# Antibody Fv variants against a Bacteroidota antibiotic biosynthesis monooxygenase

The target is an antibiotic biosynthesis monooxygenase from Bacteroidota, or possibly one domain of it. The binder, an antibody Fv, sits on a mostly helical face bordered by strands and loops.

Target sequence: MIVRIVTMEFKRENIEAFKKVFEEKKERIRSFSGCQYLELLQGTDARNNIFTTYSHWQSEEDLNNYRYSDLFKETWTETKALFSKKAVATSFTKLHTLG

Starting design: VH: EVKLQESGPSLVKPSQTLSLTCSVTGDSVDNVYWSWIRQFPGNRLEYMGFVDEEIPPIYNPSLKSRISITRDTSKNQYYLDLNSVTTEDTAVYYCANDDLDYWGQGTTVTVSS VL: DIELTQSPATLSVTPGNSVSISCRASQSLLGSSGFYSLFWYQQKSHESPRLLIKYASQLASGIPSRFSGSGSGTDFTLSINSVETEDLAVYFCQQAKGLHGTFGGGTKLEIK

Computed backbone of the complex, before any changes:
Amino acid sequence: MIVRIVTMEFKRENIEAFKKVFEEKKERIRSFSGCQYLELLQGTDARNNIFTTYSHWQSEEDLNNYRYSDLFKETWTETKALFSKKAVATSFTKLHTLG
Amino acid sequence: EVKLQESGPSLVKPSQTLSLTCSVTGDSVDNVYWSWIRQFPGNRLEYMGFVDEEIPPIYNPSLKSRISITRDTSKNQYYLDLNSVTTEDTAVYYCANDDLDYWGQGTTVTVSS
Amino acid sequence: DIELTQSPATLSVTPGNSVSISCRASQSLLGSSGFYSLFWYQQKSHESPRLLIKYASQLASGIPSRFSGSGSGTDFTLSINSVETEDLAVYFCQQAKGLHGTFGGGTKLEIK
């Protein structure tokens, strides 16, 4: 299982536009083969133009199938046009989970 | 300020590969993804494609079998290879950021025997 | 491919008057963001294109306010209010809704 974290910083005038992109795409992303979990996080206070997607994928192959899909290409192309900075994307393996 | 400079040959023979380099400098290079565009005699603009680290390169379908766009992030350089050129590939070639608000000066490439 | 049709191909105008340039897309340019991915560029002789209008109606940085954009769906307009002699150029629309962008054929603005 792979945890994928993508942190994005938006121009403030584009925050609502990004939320609309995520609203339109979120169900298709969550339903993509191998996607086991998806959430969108927003920074607090002065960092409310920073957003993070936090997702779980069954395997790296499943994550790559998503990243090479038309769904991701369309979503990413539209989303990155709204950034103030390049996004940071990192994959992790989960070591501990505490309840 | 972001600055772009195209470089490469100005004359290429038919059937050869056209290879161009875009060199990028400036404060905001980390925030930008890069594209190649060309302009034919008669002013028509054609978007050729772009490269992005998060997805595979996106190419204009009319060029798909002949085009390759690559990058070397350590040098802030972006490359265009166009295979099997003909006289119809004669154009001014531009590199630009993905939003197309920073353009290079352009380099004229003539394909002629 | 999304096709863009610009009209007219050429305009001739006296300084101080206003003009409009049309760009029609073969399909809606409305994105998931709620923005129309339609952009306008100015290209003066022997220069690179310069971005004028983003997302159909947003003025790009450093562009004079006499330029404006409007439209929705498939029909878009670039307006130049009180044309100046330095506005002599070719104007292009461009869409970025498709995975690769396409350009309109251009409109040459001549100053009388």

All structures here are predicted, and all effects on binding are computed from them rather than measured. H: and L: mark the binder's heavy and light chains, and target residues have no prefix. Numbering runs sequentially along each chain. Each variant is built on and compared with the best design so far, called the parent sequence, and only improvements are carried forward.

## H:D52Y + L:S33R

H:Asp52 forms a salt bridge with Lys80 and a hydrogen bond to Trp76. L:Ser33 rests on Ala17 and hydrogen-bonds to Glu78. The variant's affinity is estimated to be far lower than that of the parent sequence. No reliable pose emerges, perhaps because bulky side chains cannot replace these short polar ones.

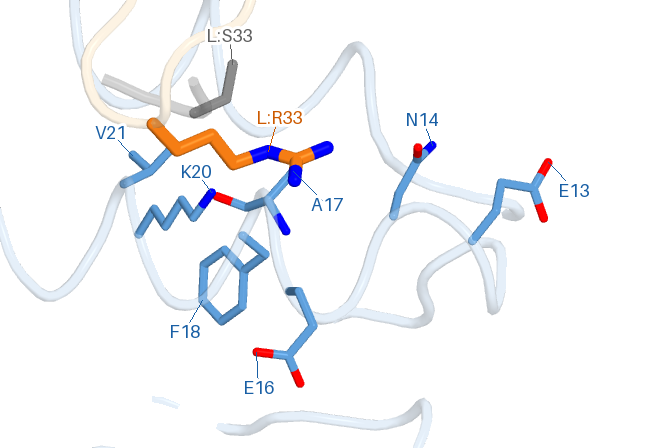
L:S33R overlaid on the parent's pose near Ala17, Lys20 and Val21, with the old side chain gray, the new one orange and target residues blue. The close-ups each come from a single predicted structure, whose polar contacts are dashed; the text follows the consensus of the predictions, so the two can differ.

## H:F50H + L:L99F

H:Phe50 grazes Thr77 and Lys80, while L:Leu99 lies against Lys73 and Glu74. Predicted binding is judged worse. H:His50 has no lasting contact, L:Phe99 adds Asp70, and H:Asp30 and H:Asn31 engage Lys86. L:Ser33 loses a hydrogen bond to Glu78, which may outweigh these gains.

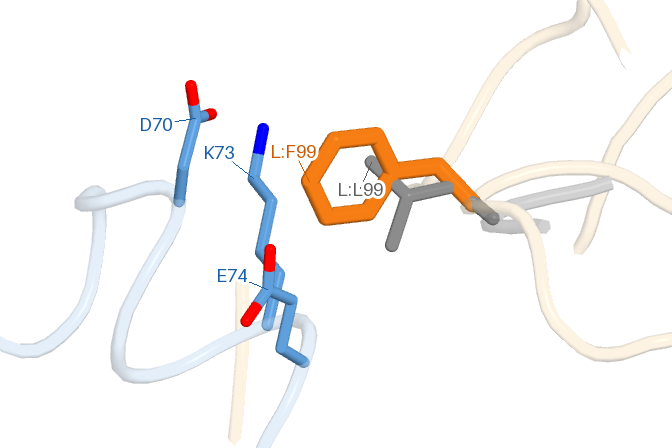
L:L99F beside Asp70, Lys73 and Glu74.

## H:D52L + L:S33K

H:Asp52 bonds to Trp76 and Lys80, and L:Ser33 meets Ala17 and Glu78. With these mutations applied, binding is expected to be greatly reduced. The Fv cannot be placed with confidence. Leucine cannot pair with Lys80, and lysine may be too long for the serine's place.

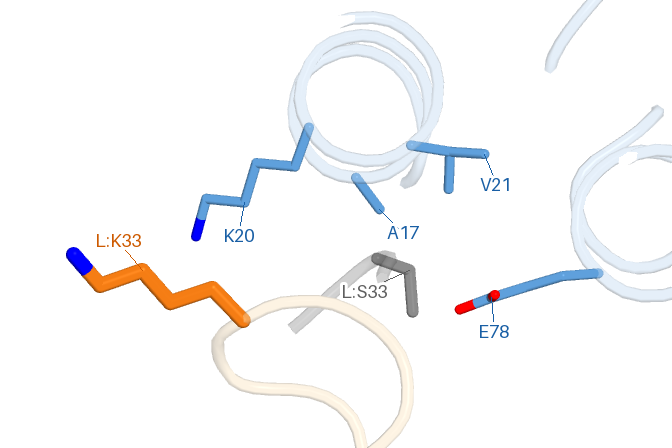
L:S33K overlaid on the parent's pose near Ala17, Lys20, Val21 and Glu78.

## H:D30M + H:E54R

H:Asp30 only brushes Lys86. H:Glu54 forms salt bridges with Arg4 and Arg67 and leans on Phe72 and Trp76. When this pair is modeled, the complex is strongly destabilized. H:Met30 finds no steady partner. H:Arg54 makes only backbone-mediated hydrogen bonds, with Arg67 and Ala87, and H:Asp52 loses its bridge to Lys80. Reversing the charge beside the target's arginines is the likely cause.

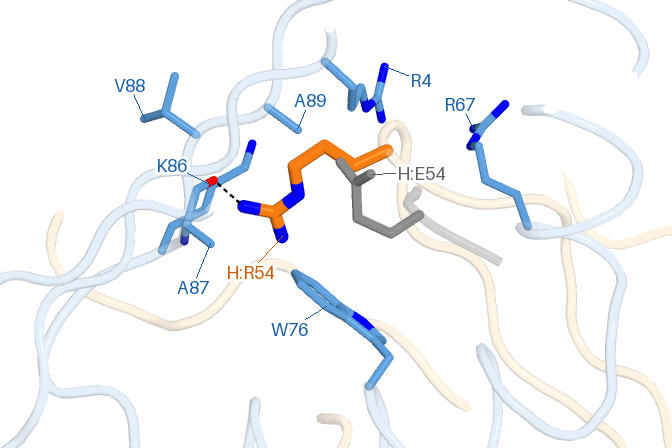
H:E54R with Arg4, Arg67, Trp76 and Ala87.

## H:D30T + H:N31D

Both original CDR-H1 residues make only glancing contact with Lys86. With these mutations, affinity is predicted to stay about the same, and the parent sequence stands. The H:Thr30 backbone hydrogen-bonds to Lys86, but H:Asp31 forms no salt bridge, suggesting that these side chains are peripheral.

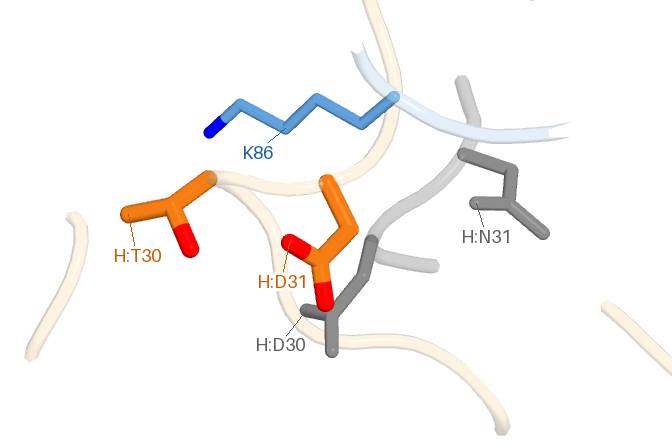
H:D30T + H:N31D near Lys86, with the parent overlaid on the variant's pose.

## H:N31W + L:S33M

H:Asn31 skims Lys86, while L:Ser33 touches Ala17 and bonds to Glu78. The predicted direction for binding is sharply downward, with no dependable pose. Methionine lacks the serine's hydroxyl and may crowd the helices, though the tryptophan could also contribute.

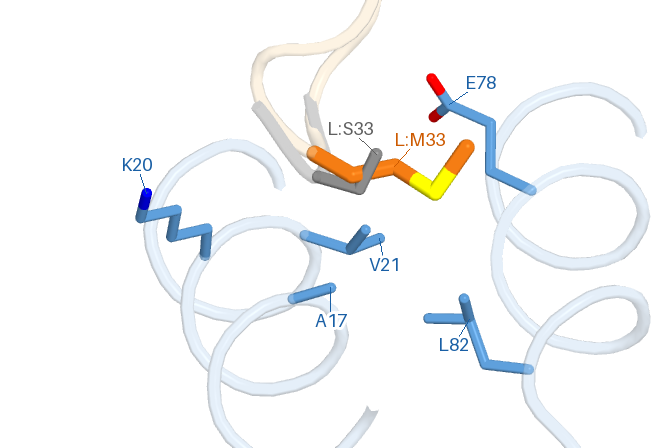
L:S33M among Ala17, Val21, Glu78 and Leu82.

## H:Y33D + L:Y55F

H:Tyr33 rests against Lys80, and L:Tyr55 hardly reaches Ala81 and Leu82. Affinity is estimated to be higher than that of the parent sequence, and both mutations are carried forward. H:Asp33 forms salt bridges with Lys80 and Lys86, and L:Phe55 settles on Leu82. Either the charge pairing or the nonpolar contact could explain the gain, which comes despite H:Arg71 now lying near the similarly charged Lys86.

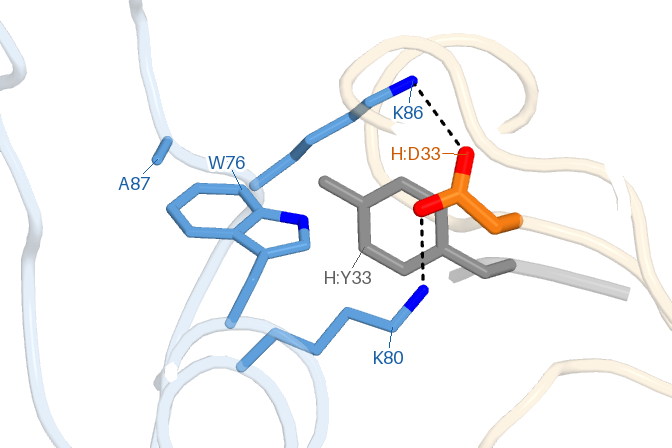
H:Y33D with Trp76, Lys80, Lys86 and Ala87.

## H:D52V + L:F55Y

H:Asp52 engages Trp76 and Lys80, and L:Phe55 covers Leu82. Against the parent sequence, computed binding is judged far worse. H:Val52 has no stable contact, and the restored L:Tyr55 lies on Ala81. H:Glu53 also loses its bridge to Lys86, and H:Glu54 leaves Trp76, so removing the aspartate may unsettle much of CDR-H2.

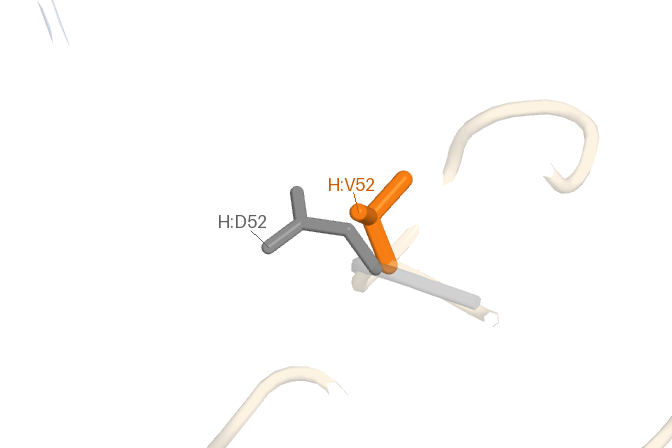
H:D52V with the parent overlaid on the variant's pose and no target residue near enough to draw.

## H:D33E + H:D52A

H:Asp33 pairs with Lys80 and Lys86, and H:Asp52 bonds to Lys80 and Trp76. With both replaced, modeled binding is greatly reduced. H:Glu33 merely grazes Trp76, H:Ala52 holds nothing steadily, and H:Glu53 and H:Glu54 lose contacts. A longer acid at one position apparently cannot make up for a missing acid at the other.

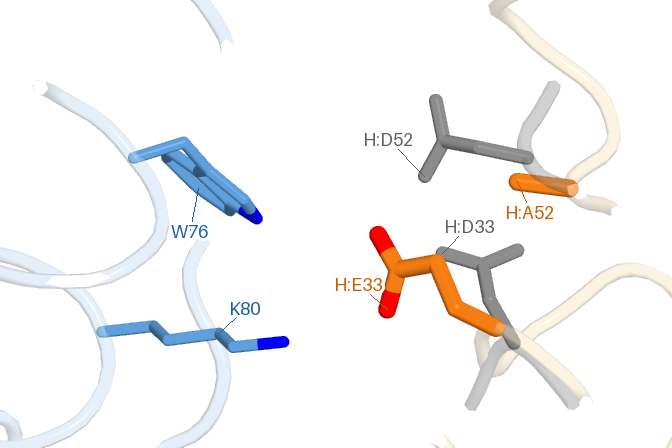
H:D33E + H:D52A near Trp76 and Lys80, with the parent overlaid on the variant's pose.

## H:D98N + L:S33E

H:Asp98 in CDR-H3 forms a salt bridge with Lys80, and L:Ser33 hydrogen-bonds to Glu78. The modeled complex is strongly destabilized. H:Asn98 scarcely meets Lys80, while L:Glu33 stays on Ala17 but brings its negative charge close to Glu78. Repulsion may explain the nearby changes: L:Ser32 switches a hydrogen bond from Glu24 to Glu78, and L:Phe55 leaves Leu82.

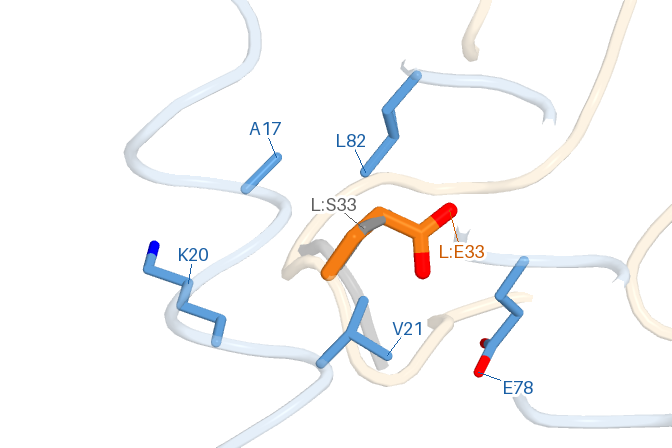
L:S33E with Ala17, Lys20, Glu78 and Leu82.

## L:G31K + L:F55H

L:Gly31 is just within reach of Glu78, and L:Phe55 lies on Leu82. Affinity is expected to decrease. L:Lys31 rests against Glu78 without a salt bridge, L:His55 loses steady contact, and H:Glu54 leaves Phe72. The more polar histidine is probably a poorer partner for Leu82.

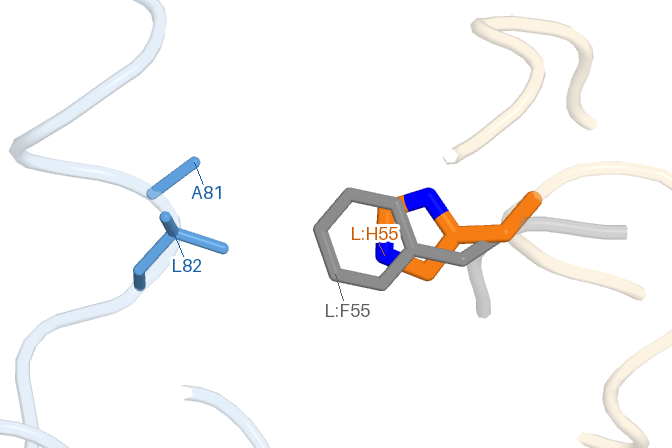
L:F55H near Ala81 and Leu82.

## L:S33E + L:L99I

L:Ser33 contacts Ala17 and Glu78, and L:Leu99 leans on Lys73. Predicted binding moves steeply downward. L:Glu33 again sits close to Glu78, and L:Ile99 only brushes Asp70. L:Phe55 loses Leu82, and H:Asp33 loses its bridge to Lys86. The same result with a different companion mutation points toward repulsion between the glutamates.

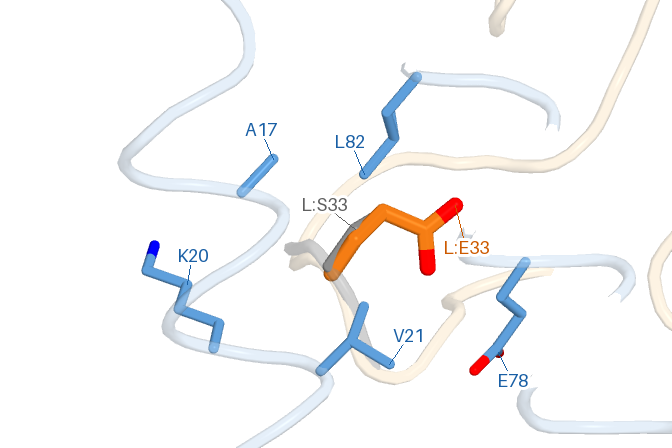
L:S33E among Ala17, Val21, Glu78 and Leu82.

## H:D52Y + L:S32K

H:Asp52 bonds to Trp76 and Lys80. L:Ser32 touches Val21 and hydrogen-bonds to Glu24 and, through its backbone, Glu78. Estimated affinity is far lower than that of the parent sequence. No trustworthy pose is available to explain this, although it matches every other variant lacking H:Asp52.

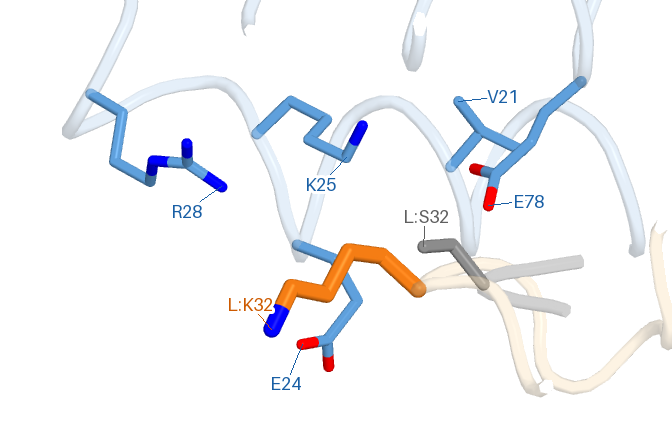
L:S32K with Val21, Glu24, Lys25, Arg28 and Glu78.

## H:D98S + L:F35Y

H:Asp98 pairs with Lys80, and L:Phe35 lies across Ala17 and Leu82. Computed binding is judged better, and both mutations join the parent sequence. L:Tyr35 keeps that packing and adds hydrogen bonds to Asn14 and the Glu13 backbone. H:Ser98 only skims Lys80, and H:Asp33 loses its bridge to Lys86. The tyrosine's hydroxyl plausibly outweighs these losses, since other aspartates still pair with Lys80.

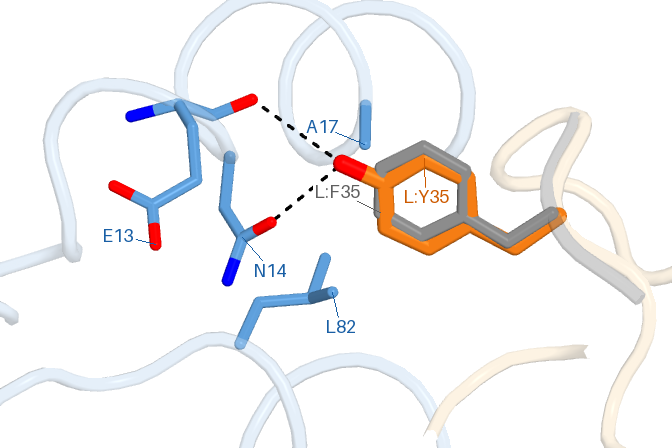
L:F35Y with Glu13, Asn14, Ala17 and Leu82.

## H:P56V + L:S32T

H:Pro56 rests on Tyr68, and L:Ser32 meets Val21, Glu24 and Glu78. With these mutations applied, predicted binding is reduced. H:Val56 still touches Tyr68. L:Thr32 loses Val21 and moves its side-chain hydrogen bond from Glu24 to Glu78, so its branched shape may fit less well.

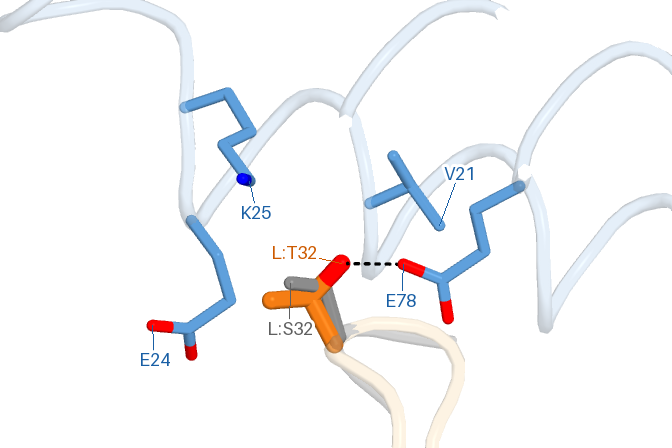
L:S32T beside Val21, Glu24, Lys25 and Glu78.

## L:Y35L + L:G101P

L:Tyr35 bonds to Glu13 and Asn14 and covers Ala17 and Leu82, while L:Gly101 has no regular contact. When the pair is modeled, the complex is destabilized. L:Leu35 retains only Ala17, and L:Pro101 stays off the target. H:Glu53 gains contact with Lys86. Losing the ring and hydroxyl is the likely cost, though proline could also strain CDR-L3.

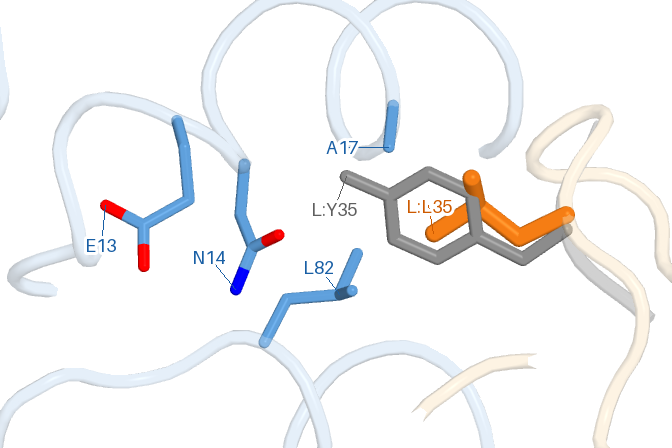
L:Y35L with Glu13, Asn14, Ala17 and Leu82.

## H:D33I + H:I55D

H:Asp33 pairs with Lys80, and H:Ile55 sits against Phe72 and Lys73. Affinity is expected to decrease sharply. H:Ile33 touches Lys80 but cannot pair with its charge. H:Asp55 trades packing for a salt bridge with Arg67, and H:Glu54 comes off Phe72 and Trp76. The new bridge apparently does not repay these losses.

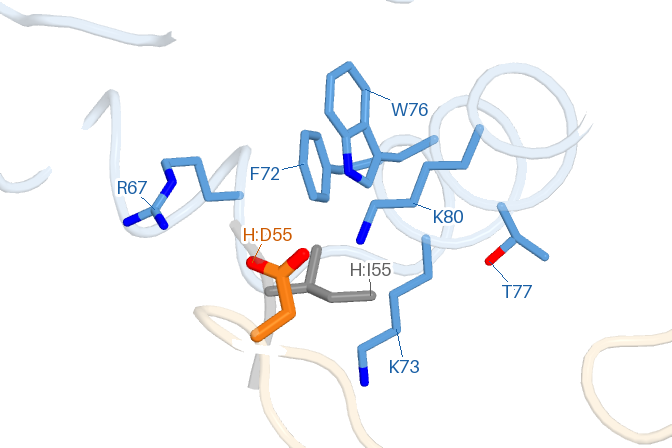
H:I55D with Arg67, Phe72, Lys73 and Trp76.

## H:P56G + L:G31Q

H:Pro56 lies on Tyr68, and L:Gly31 hardly meets Glu78. The predicted direction for binding is upward, and both mutations are kept. H:Gly56 has no steady contact, while L:Gln31 rests against Glu78. That packing may help, but lysine also supplies it in a less favorable variant. Glycine might instead relax CDR-H2, and the contacts do not settle the question.

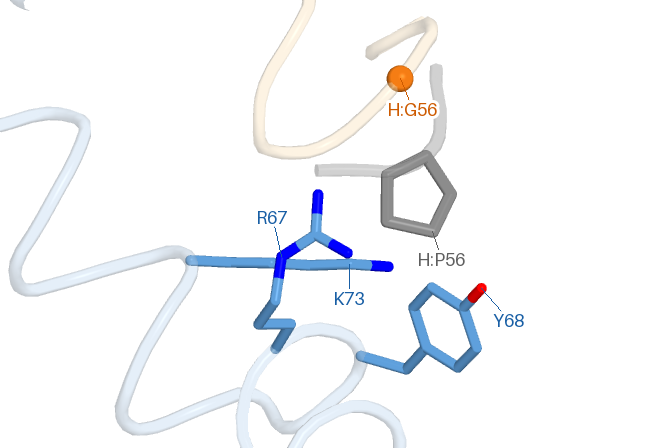
H:P56G near Arg67, Tyr68 and Lys73.

## The resulting design

The best design overall carries H:Y33D + H:P56G + H:D98S + L:G31Q + L:F35Y + L:Y55F. Its interface is modeled with confidence, and its predicted binding is far better than that of the starting design.

Final design: VH: EVKLQESGPSLVKPSQTLSLTCSVTGDSVDNVDWSWIRQFPGNRLEYMGFVDEEIGPIYNPSLKSRISITRDTSKNQYYLDLNSVTTEDTAVYYCANSDLDYWGQGTTVTVSS VL: DIELTQSPATLSVTPGNSVSISCRASQSLLQSSGYYSLFWYQQKSHESPRLLIKFASQLASGIPSRFSGSGSGTDFTLSINSVETEDLAVYFCQQAKGLHGTFGGGTKLEIK

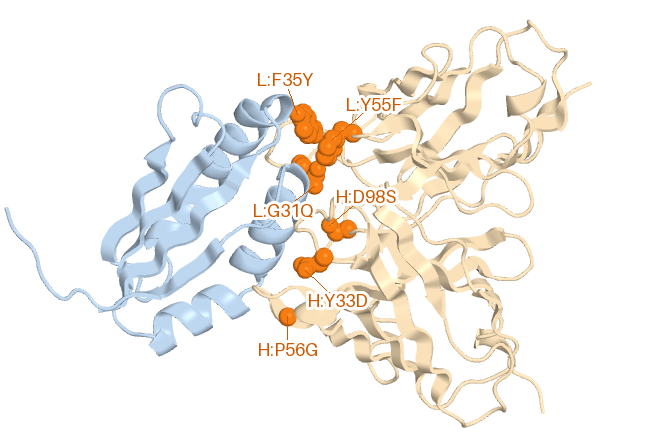
The whole final complex, with the target pale blue, the binder pale orange and side chains that differ from the start as orange spheres.

## What this target wants from a binder

On the heavy chain, the predictions favor acids facing the target's basic residues. H:Asp33 pairs with Lys80 and, in the final design, again with Lys86. H:Asp52 holds Lys80 and Trp76, and H:Glu54 reaches Arg4 and Arg67. Beside them, nonpolar H:Ile55 covers Phe72, Lys73 and Trp76.

On the light chain, they favor small polar L:Ser32 and L:Ser33 against Ala17, Val21 and Glu78, with L:Gln31 alongside. Aromatic rings suit Leu82: L:Tyr35, whose hydroxyl can reach Glu13 and Asn14, and nonpolar L:Phe55. L:Leu99 adds packing against Lys73 and Glu74.

The predictions disfavor replacing H:Asp52, reversing the charge of H:Glu54, putting long or acidic side chains in place of L:Ser33, and giving up the contacts with Leu82. Because every variant changes two positions, each single-residue preference remains an inference.